The target is the peptidase S11 D-alanyl-D-alanine carboxypeptidase A N-terminal domain-containing protein from the Parcubacteria group.

Target sequence: MFSDNLMFNFISSLIFLALLLPQGLNFFSDKMADFSYPQAAVQSPAPQRIANNSLGLKTTAKSILIIDDESGAILYEKNSRASLPIASLTKLMTALVVLDAKPDWEETIAIAKKDQREGNIVYLLPGDEVKIKDVFNLMLVASSNEAAAALARVFSAGRFTALMNQKAEALGLADTYFSDSAGLDPANVSSAKDLVKLAKAAFERPEIISAGEQEIYDFEILNRKREVRAKSTDQLLSSFLNRGDYQIIGAKTGYLADIGYCLLLKIKLAGGQSLTLALLGAKTPLDRWQEAKGLVEWAGRNYVWPDKQDKFSAR

Starting minibinder: MKEEMLDLIEMMKDYGFDERQAIKFAVGYARNLKDRDDDEEGYQEIKELLAEYAKDKGLDLDLNLHD

The predicted pose of the binder on its target:
Amino acid sequence: MFSDNLMFNFISSLIFLALLLPQGLNFFSDKMADFSYPQAAVQSPAPQRIANNSLGLKTTAKSILIIDDESGAILYEKNSRASLPIASLTKLMTALVVLDAKPDWEETIAIAKKDQREGNIVYLLPGDEVKIKDVFNLMLVASSNEAAAALARVFSAGRFTALMNQKAEALGLADTYFSDSAGLDPANVSSAKDLVKLAKAAFERPEIISAGEQEIYDFEILNRKREVRAKSTDQLLSSFLNRGDYQIIGAKTGYLADIGYCLLLKIKLAGGQSLTLALLGAKTPLDRWQEAKGLVEWAGRNYVWPDKQDKFSAR
Amino acid sequence: MKEEMLDLIEMMKDYGFDERQAIKFAVGYARNLKDRDDDEEGYQEIKELLAEYAKDKGLDLDLNLHD
Repeated sequence: MFSDNLMFNFISSLIFLALLLPQGLNFFSDKMADFSYPQAAVQSPAPQRIANNSLGLKTTAKSILIIDDESGAILYEKNSRASLPIASLTKLMTALVVLDAKPDWEETIAIAKKDQREGNIVYLLPGDEVKIKDVFNLMLVASSNEAAAALARVFSAGRFTALMNQKAEALGLADTYFSDSAGLDPANVSSAKDLVKLAKAAFERPEIISAGEQEIYDFEILNRKREVRAKSTDQLLSSFLNRGDYQIIGAKTGYLADIGYCLLLKIKLAGGQSLTLALLGAKTPLDRWQEAKGLVEWAGRNYVWPDKQDKFSAR
Repeated sequence: MKEEMLDLIEMMKDYGFDERQAIKFAVGYARNLKDRDDDEEGYQEIKELLAEYAKDKGLDLDLNLHD
């Protein structure tokens, strides 16, 4: 009457009963939680576009992207895959490569003749002795080209742009190439889509956030008894985008004649939602600021985050 | 202040920068001093002096700041 099927069913039943034991259930529950990969990849619900007559903004910028940071949803887009010169937005990648080297922030370096670059404001002279932390903050606060060049020399002379491009590949920046550490070379290119990925990596770093939130950075040239007052290039820090309903998490400015005025901005709104704006090639400095302000307000007014409290009462 | 800017121009030329580049460097350094000292008037005087120096060298320079 009973065949090899009875032996098989008996073995299967013993395995099944072991899986139903309280310890087995706790074990599988713990192992199932350990293998719950979907939770690690869960995106927040995308914000919903409000039905209204708003069609967007008139902008001079050549390329724009606004992303909802938690969901990855695109809220506004203009030529977001165009590979364009990015100017000093480059310095965010320079900062990431420097951070990978785990700098000794209290170490003093000497500024070399070969670190000198053209720039709007010159902060560091050849032979100046400065702490690495001051050079790093100066680079990000005031967009100092000689600071970027000095860091690139100290942390990987002759290889720094190779490290920048290796990091770009690791971040999946397919539209991106770096030829120098400051962004003075118009061959330093990226897309708005790639810049949002770069912003995600850069504006998670406490050292980059801390530098970028400073309206003024004061430090001393140690061997010259010379003070430096570096004013931020980010005029949004003192604007309504950094007060009340808004908090800037991180930003970086750029300009080259080849592209115009650039901005990368990560900002938190009143409901706790976070946006990233990439804006490339605005016609004037005023256009860059006004378009950034207008685009952030437009996004907040034209979308509803289903998992956030709506703070825009004047919809 | 004038002599400091002229010394800086000569230093940058000794490093291999041409006259145009060295003058732009000096203007960039004067902007640093402006921000340190909160001295817009002094900066404008130095900028005018450097523009005159550039003209005496036969150069037509745009010394305005771009971000």

Every structure and effect described here is a computed prediction, and none rests on a binding measurement.

## Mutant 1: position 21

The first mutation changes the binder's glutamine 21 to leucine, in the second helix, where Gln21 only grazes target Glu118. The mutant ranks lower than the starting design, which remains the reference. Leu21 packs against Glu118, but binder Tyr29 loses its hydrogen bond to target Arg226. A nonpolar side chain may be a poor neighbour for the glutamate's charge.

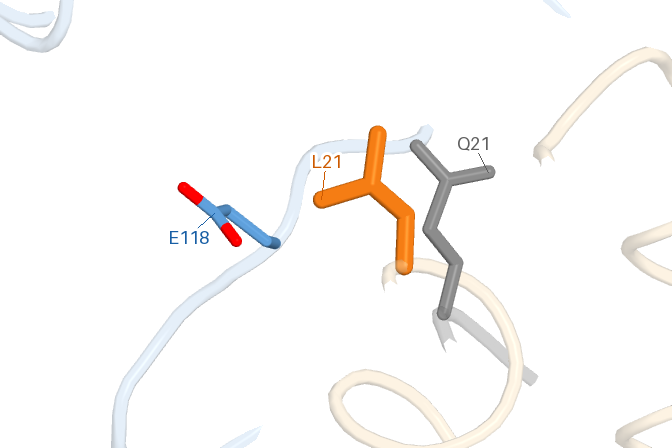
Glutamine 21 to leucine beside Glu118, with the old side chain gray, the new one orange and the target blue. Each close-up shows one of several predicted models, with close polar atoms joined by dashes; the text counts only contacts that most of the models share.

## Mutant 2: position 35

Further along that helix, aspartate 35 to tyrosine replaces a residue that packs and forms a salt bridge with target Lys231. Predicted binding is weaker, and the mutation is dropped. Tyr35 finds no lasting contact, so the lost charge pair is the likely cost.

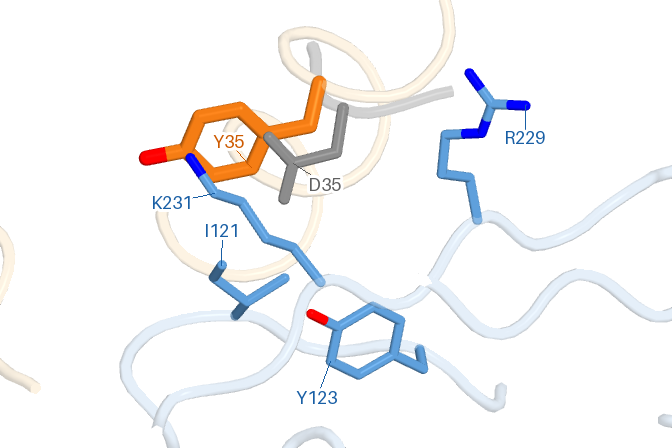
Aspartate 35 to tyrosine, with target Ile121, Tyr123, Arg229 and Lys231.

## Mutant 3: position 65

Leucine 65 to valine shortens a side chain in the binder's C-terminal loop that rests on target Asn120. The rank is essentially unchanged, and the reference keeps leucine. Val65 makes the same contact, suggesting that a smaller hydrophobic group suffices.

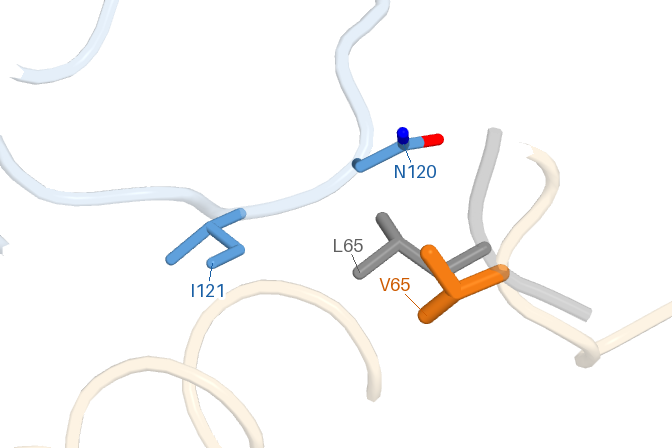
Leucine 65 to valine, with target Asn120 and Ile121.

## Mutant 4: positions 11 and 32

Methionine 11 to isoleucine is paired with asparagine 32 to valine. Met11, in the first helix, brushes target Pro126, while Asn32, in the second, hydrogen-bonds to the backbone of target Val122 and packs against Val122 and Tyr123.

The pair ranks far lower and is discarded. No reliable binding arrangement emerges. Valine cannot supply the side-chain hydrogen bond, and both new residues are β-branched, which helices tend to disfavor, but their effects cannot be separated.

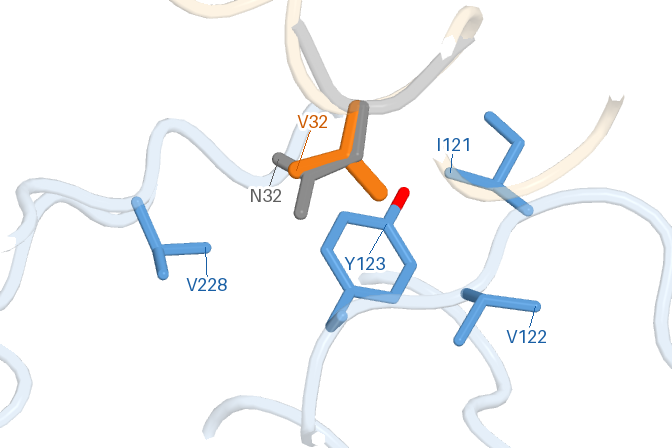
Asparagine 32 to valine, overlaid on the reference pose, with target Ile121, Val122, Tyr123 and Val228.

## Mutant 5: positions 25 and 66

This mutant combines phenylalanine 25 to leucine with histidine 66 to aspartate. Phe25, in the second helix, lies against target Gln116, Val122 and Leu125. His66, in the terminal loop, makes a backbone hydrogen bond to target Asn120 and packs on Tyr255.

Predicted binding is stronger, and both mutations enter the reference. Leu25 packs against Gln116 and Glu118, while Asp66 keeps the Tyr255 contact and pairs its backbone with that of target Gly119. Binder Gly16 gains a backbone hydrogen bond to target Lys113, although the Asp35 salt bridge disappears. The binder may settle better against the target's loop, but neither mutation can be credited alone.

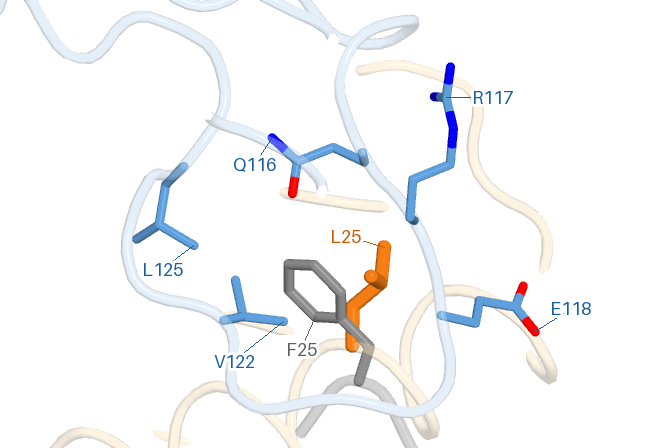
Phenylalanine 25 to leucine, with target Gln116, Glu118, Val122 and Leu125.

## Mutant 6: position 15

Tyrosine 15 to phenylalanine removes the hydroxyl from a first-helix ring that sits on target Pro126. The mutant ranks about level with the reference, which retains tyrosine. Phe15 still covers Pro126 and also touches target Gly127, so the ring probably matters more than its hydroxyl.

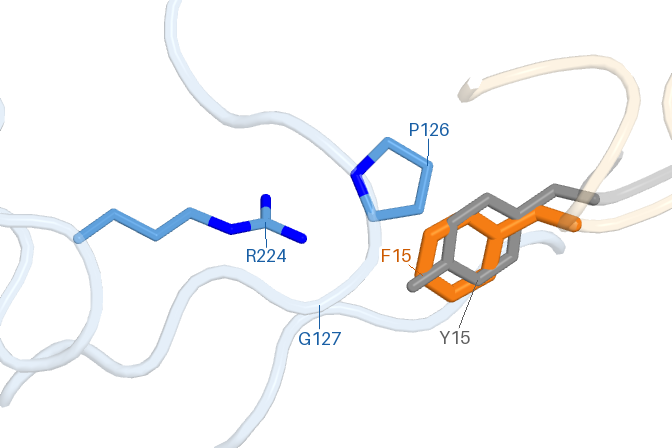
Tyrosine 15 to phenylalanine, with target Pro126, Gly127 and Arg224.

## Mutant 7: positions 25 and 29

Leucine 25 to tryptophan accompanies tyrosine 29 to threonine, one helical turn away. Leu25 contacts target Gln116 and Glu118, and Tyr29 packs against target Leu125 and Arg226, hydrogen-bonding to the latter.

Together they are expected to hurt greatly, and neither is kept. The binder cannot be placed on the target with confidence. Tryptophan may crowd the interface, threonine may be too short to replace tyrosine, or both.

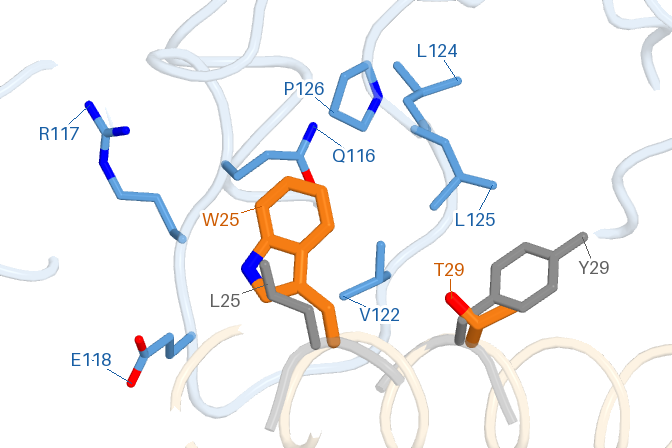
Leucine 25 to tryptophan and tyrosine 29 to threonine, overlaid on the reference pose, with target Gln116, Glu118, Val122 and Leu125.

## Mutant 8: position 51

Alanine 51 to glutamate alters a third-helix residue with no persistent target contact. It ranks lower and is set aside. Glu51 also stays clear of the target. Binder Lys24 and Leu25 lose their packing on target Glu118 while hydrogen bonds form elsewhere, but no direct contact explains the decline.

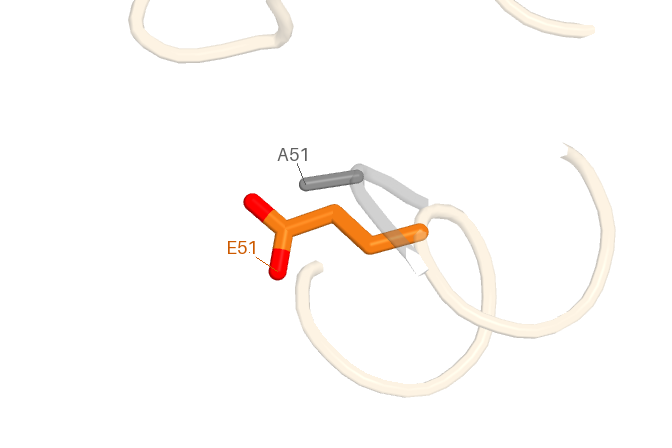
Alanine 51 to glutamate, with no target residue near enough to draw.

## Mutant 9: positions 17 and 32

Here phenylalanine 17 to glutamine joins asparagine 32 to methionine. Phe17, in the loop after the first helix, packs against target Lys113 and Gln116. Asn32 bonds to the target's Val122 backbone and touches Tyr123.

Predicted binding is much weaker, so the reference stands. Gln17 has no stable partner, and Met32 packs against target Ile121, Tyr123 and Val228 without the hydrogen bond. The added packing apparently fails to compensate, though either mutation could be responsible.

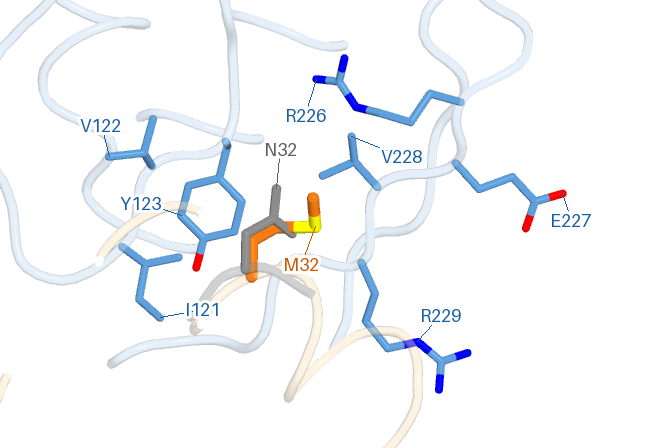
Asparagine 32 to methionine, with target Ile121, Val122, Tyr123 and Val228.

## Mutant 10: positions 25 and 31

Leucine 25 to lysine and arginine 31 to valine both fall in the second helix, where Leu25 meets target Gln116 and Glu118, and Arg31 meets target Ile121. The combination ranks lower and is not retained.

Val31 preserves its contact. Lys25 gains hydrogen bonds to target Gln116 and the Arg117 backbone, plus a salt bridge to Glu146, but binder Gly16 and Phe17 lose hold of target Lys113. Polar bonds must repay the cost of shedding water and may fall short here, although valine could also be unsettling the helix.

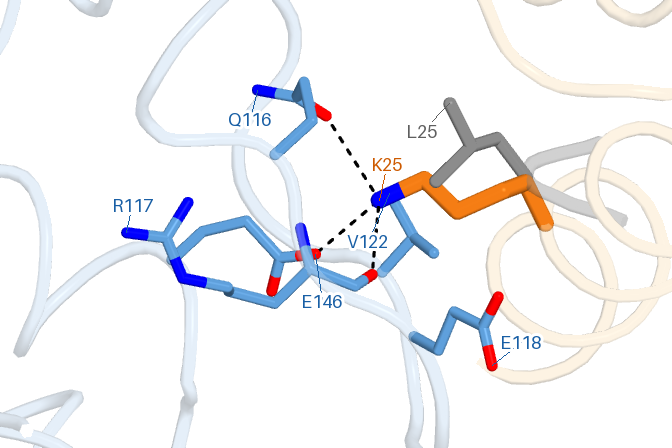
Leucine 25 to lysine, with target Gln116, Arg117, Glu118, Val122 and Glu146.

## Mutant 11: position 28

Glycine 28 to glutamate adds a side chain where the second helix makes a backbone-to-backbone hydrogen bond with target Val122. The mutant falls far below the reference and is dropped. The bond survives and Glu28 packs on Val122, but binder Leu25 shifts from target Gln116 toward Val122 and Leu125. So close an approach probably leaves little room for a side chain.

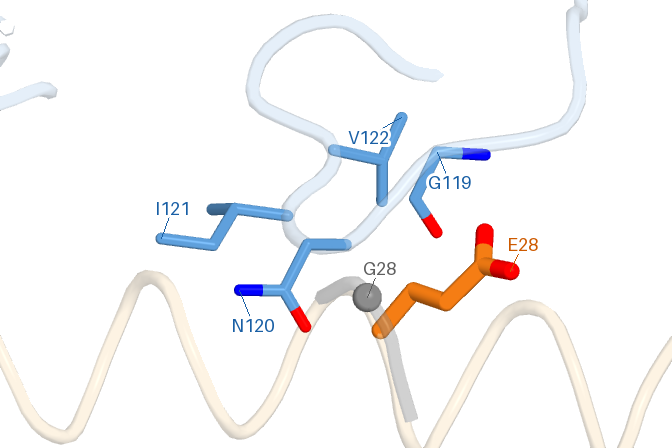
Glycine 28 to glutamate, with target Gly119, Asn120, Ile121 and Val122.

## Mutant 12: position 17

Phenylalanine 17 to valine removes the ring lying against target Lys113 and Gln116. This is expected to hurt substantially, and phenylalanine stays. Val17 keeps Lys113 but exchanges Gln116 for target Pro126, and binder Leu65 loses contact with target Asn120. Hydrophobicity alone seems insufficient without the ring's reach and breadth.

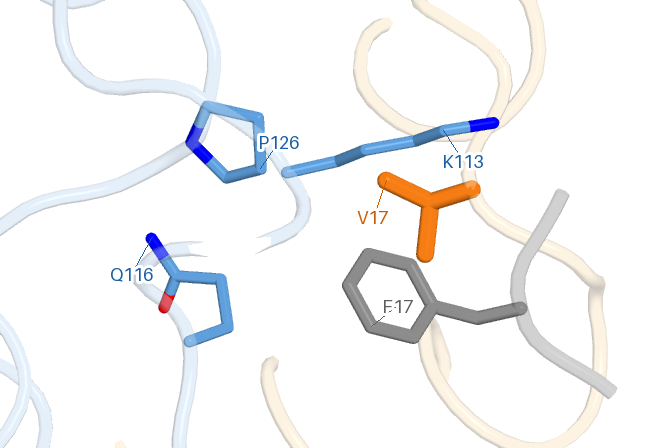
Phenylalanine 17 to valine, with target Lys113, Gln116 and Pro126.

## Mutant 13: positions 12 and 28

Methionine 12 to arginine is combined with glycine 28 to alanine. Met12, in the first helix, packs on target Pro126, and Gly28 bonds to the target's Val122 backbone.

The mutant ranks much lower and is rejected. Arg12 trades its packing for a hydrogen bond to target Gln116. Ala28 keeps the backbone bond and touches target Ile121 and Val122, while binder Leu25 again loses Gln116. Even a methyl group may crowd this site, but the arginine could equally be to blame.

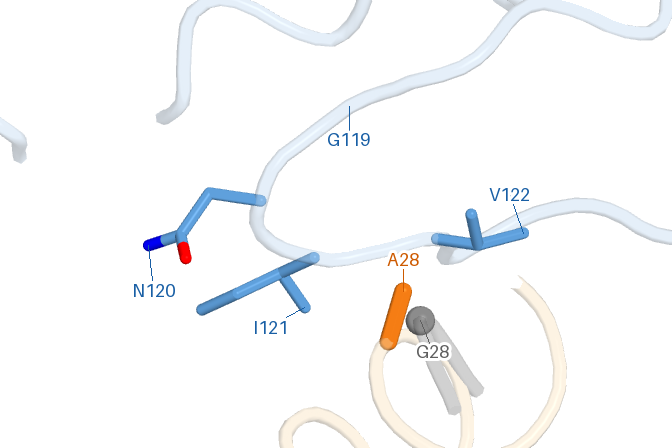
Glycine 28 to alanine, with target Gly119, Asn120, Ile121 and Val122.

## Mutant 14: position 34

Lysine 34 to tyrosine changes a second-helix residue with no persistent target contact. The mutant ranks higher and becomes the reference. Tyr34 has no lasting target partner either, yet binder Tyr29 now packs on target Val122, and binder Arg36 forms a salt bridge with target Glu227. The benefit is presumably indirect, perhaps through how the helix sits.

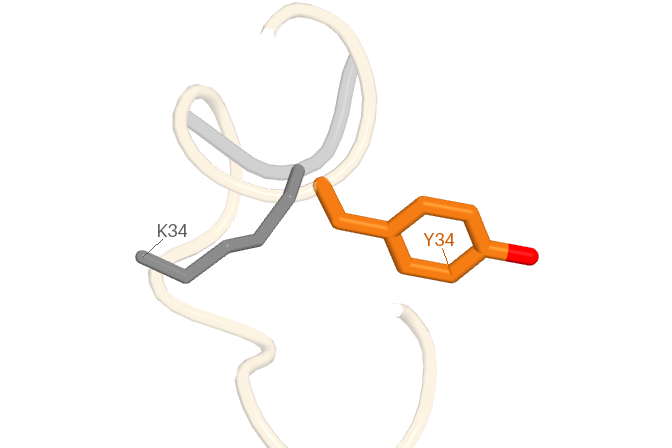
Lysine 34 to tyrosine, with no target residue near enough to draw.

## Mutant 15: position 65

Leucine 65 to glutamine makes a polar substitution where the terminal loop packs against target Gly119 and Asn120. Predicted binding is far weaker, and leucine is retained. Gln65 holds no contact, and binder Asp66 loses its backbone bond to Gly119. Since valine is tolerated in the starting design, a hydrophobic side chain probably anchors this loop.

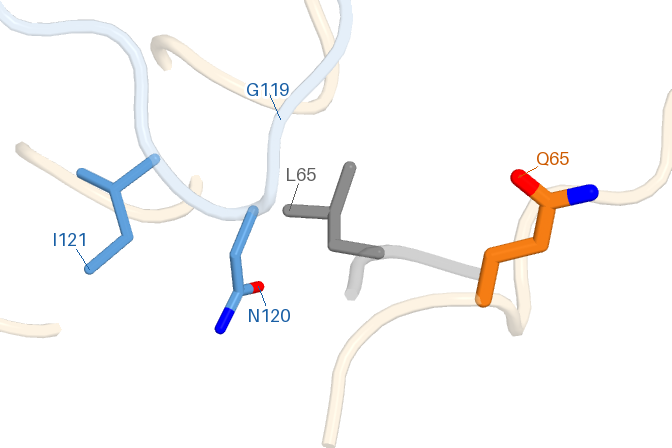
Leucine 65 to glutamine, with target Gly119, Asn120 and Ile121.

## The resulting design

Mutant 14 is the best overall, carrying phenylalanine 25 to leucine, lysine 34 to tyrosine and histidine 66 to aspartate. It ranks far higher than the start, and its interface is predicted with confidence.

Final sequence: MKEEMLDLIEMMKDYGFDERQAIKLAVGYARNLYDRDDDEEGYQEIKELLAEYAKDKGLDLDLNLDD

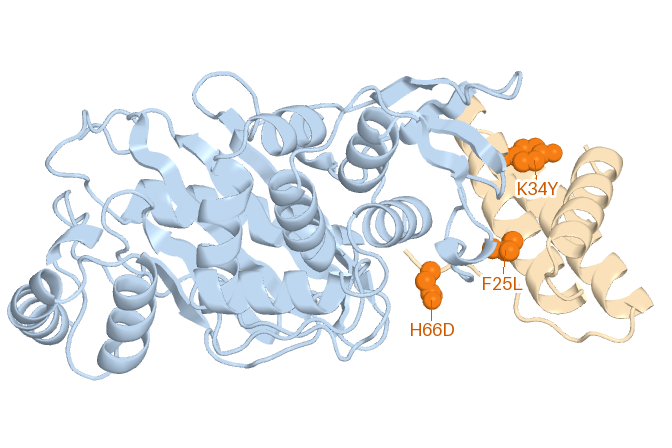
The final complex, with the target pale blue, the binder pale orange and the mutated side chains as orange spheres.

## What the target asks of a binder

The predictions favor a close fit along the target's surface from Lys113 to Pro126. The clearest preferences in the binder are glycine at 28 against the target's Val122 backbone, phenylalanine at 17 across Lys113 and Gln116, and leucine or valine at 65 beside Asn120. Either tyrosine or phenylalanine serves at 15, over Pro126.

Met12, Leu25, Tyr29, Asn32 and Asp66 also carry the binder's interface, though each is tested only alongside another mutation. They point to hydrophobic packing at 12 and 25, a hydrogen-bonding ring at 29, a short amide at 32 and backbone bonding at 66. At the edge, the modelled complex pairs binder Arg36 with target Glu227, and binder Asp38 with target Lys231. Tyrosine at 34 and alanine at 51 are favored despite lacking steady target contact.

The predictions argue against adding bulk at 28, shrinking 17, making 65 polar, and placing leucine at 21 or tyrosine at 35. They also caution against counting on new contacts, since several mutants gain them and still rank lower.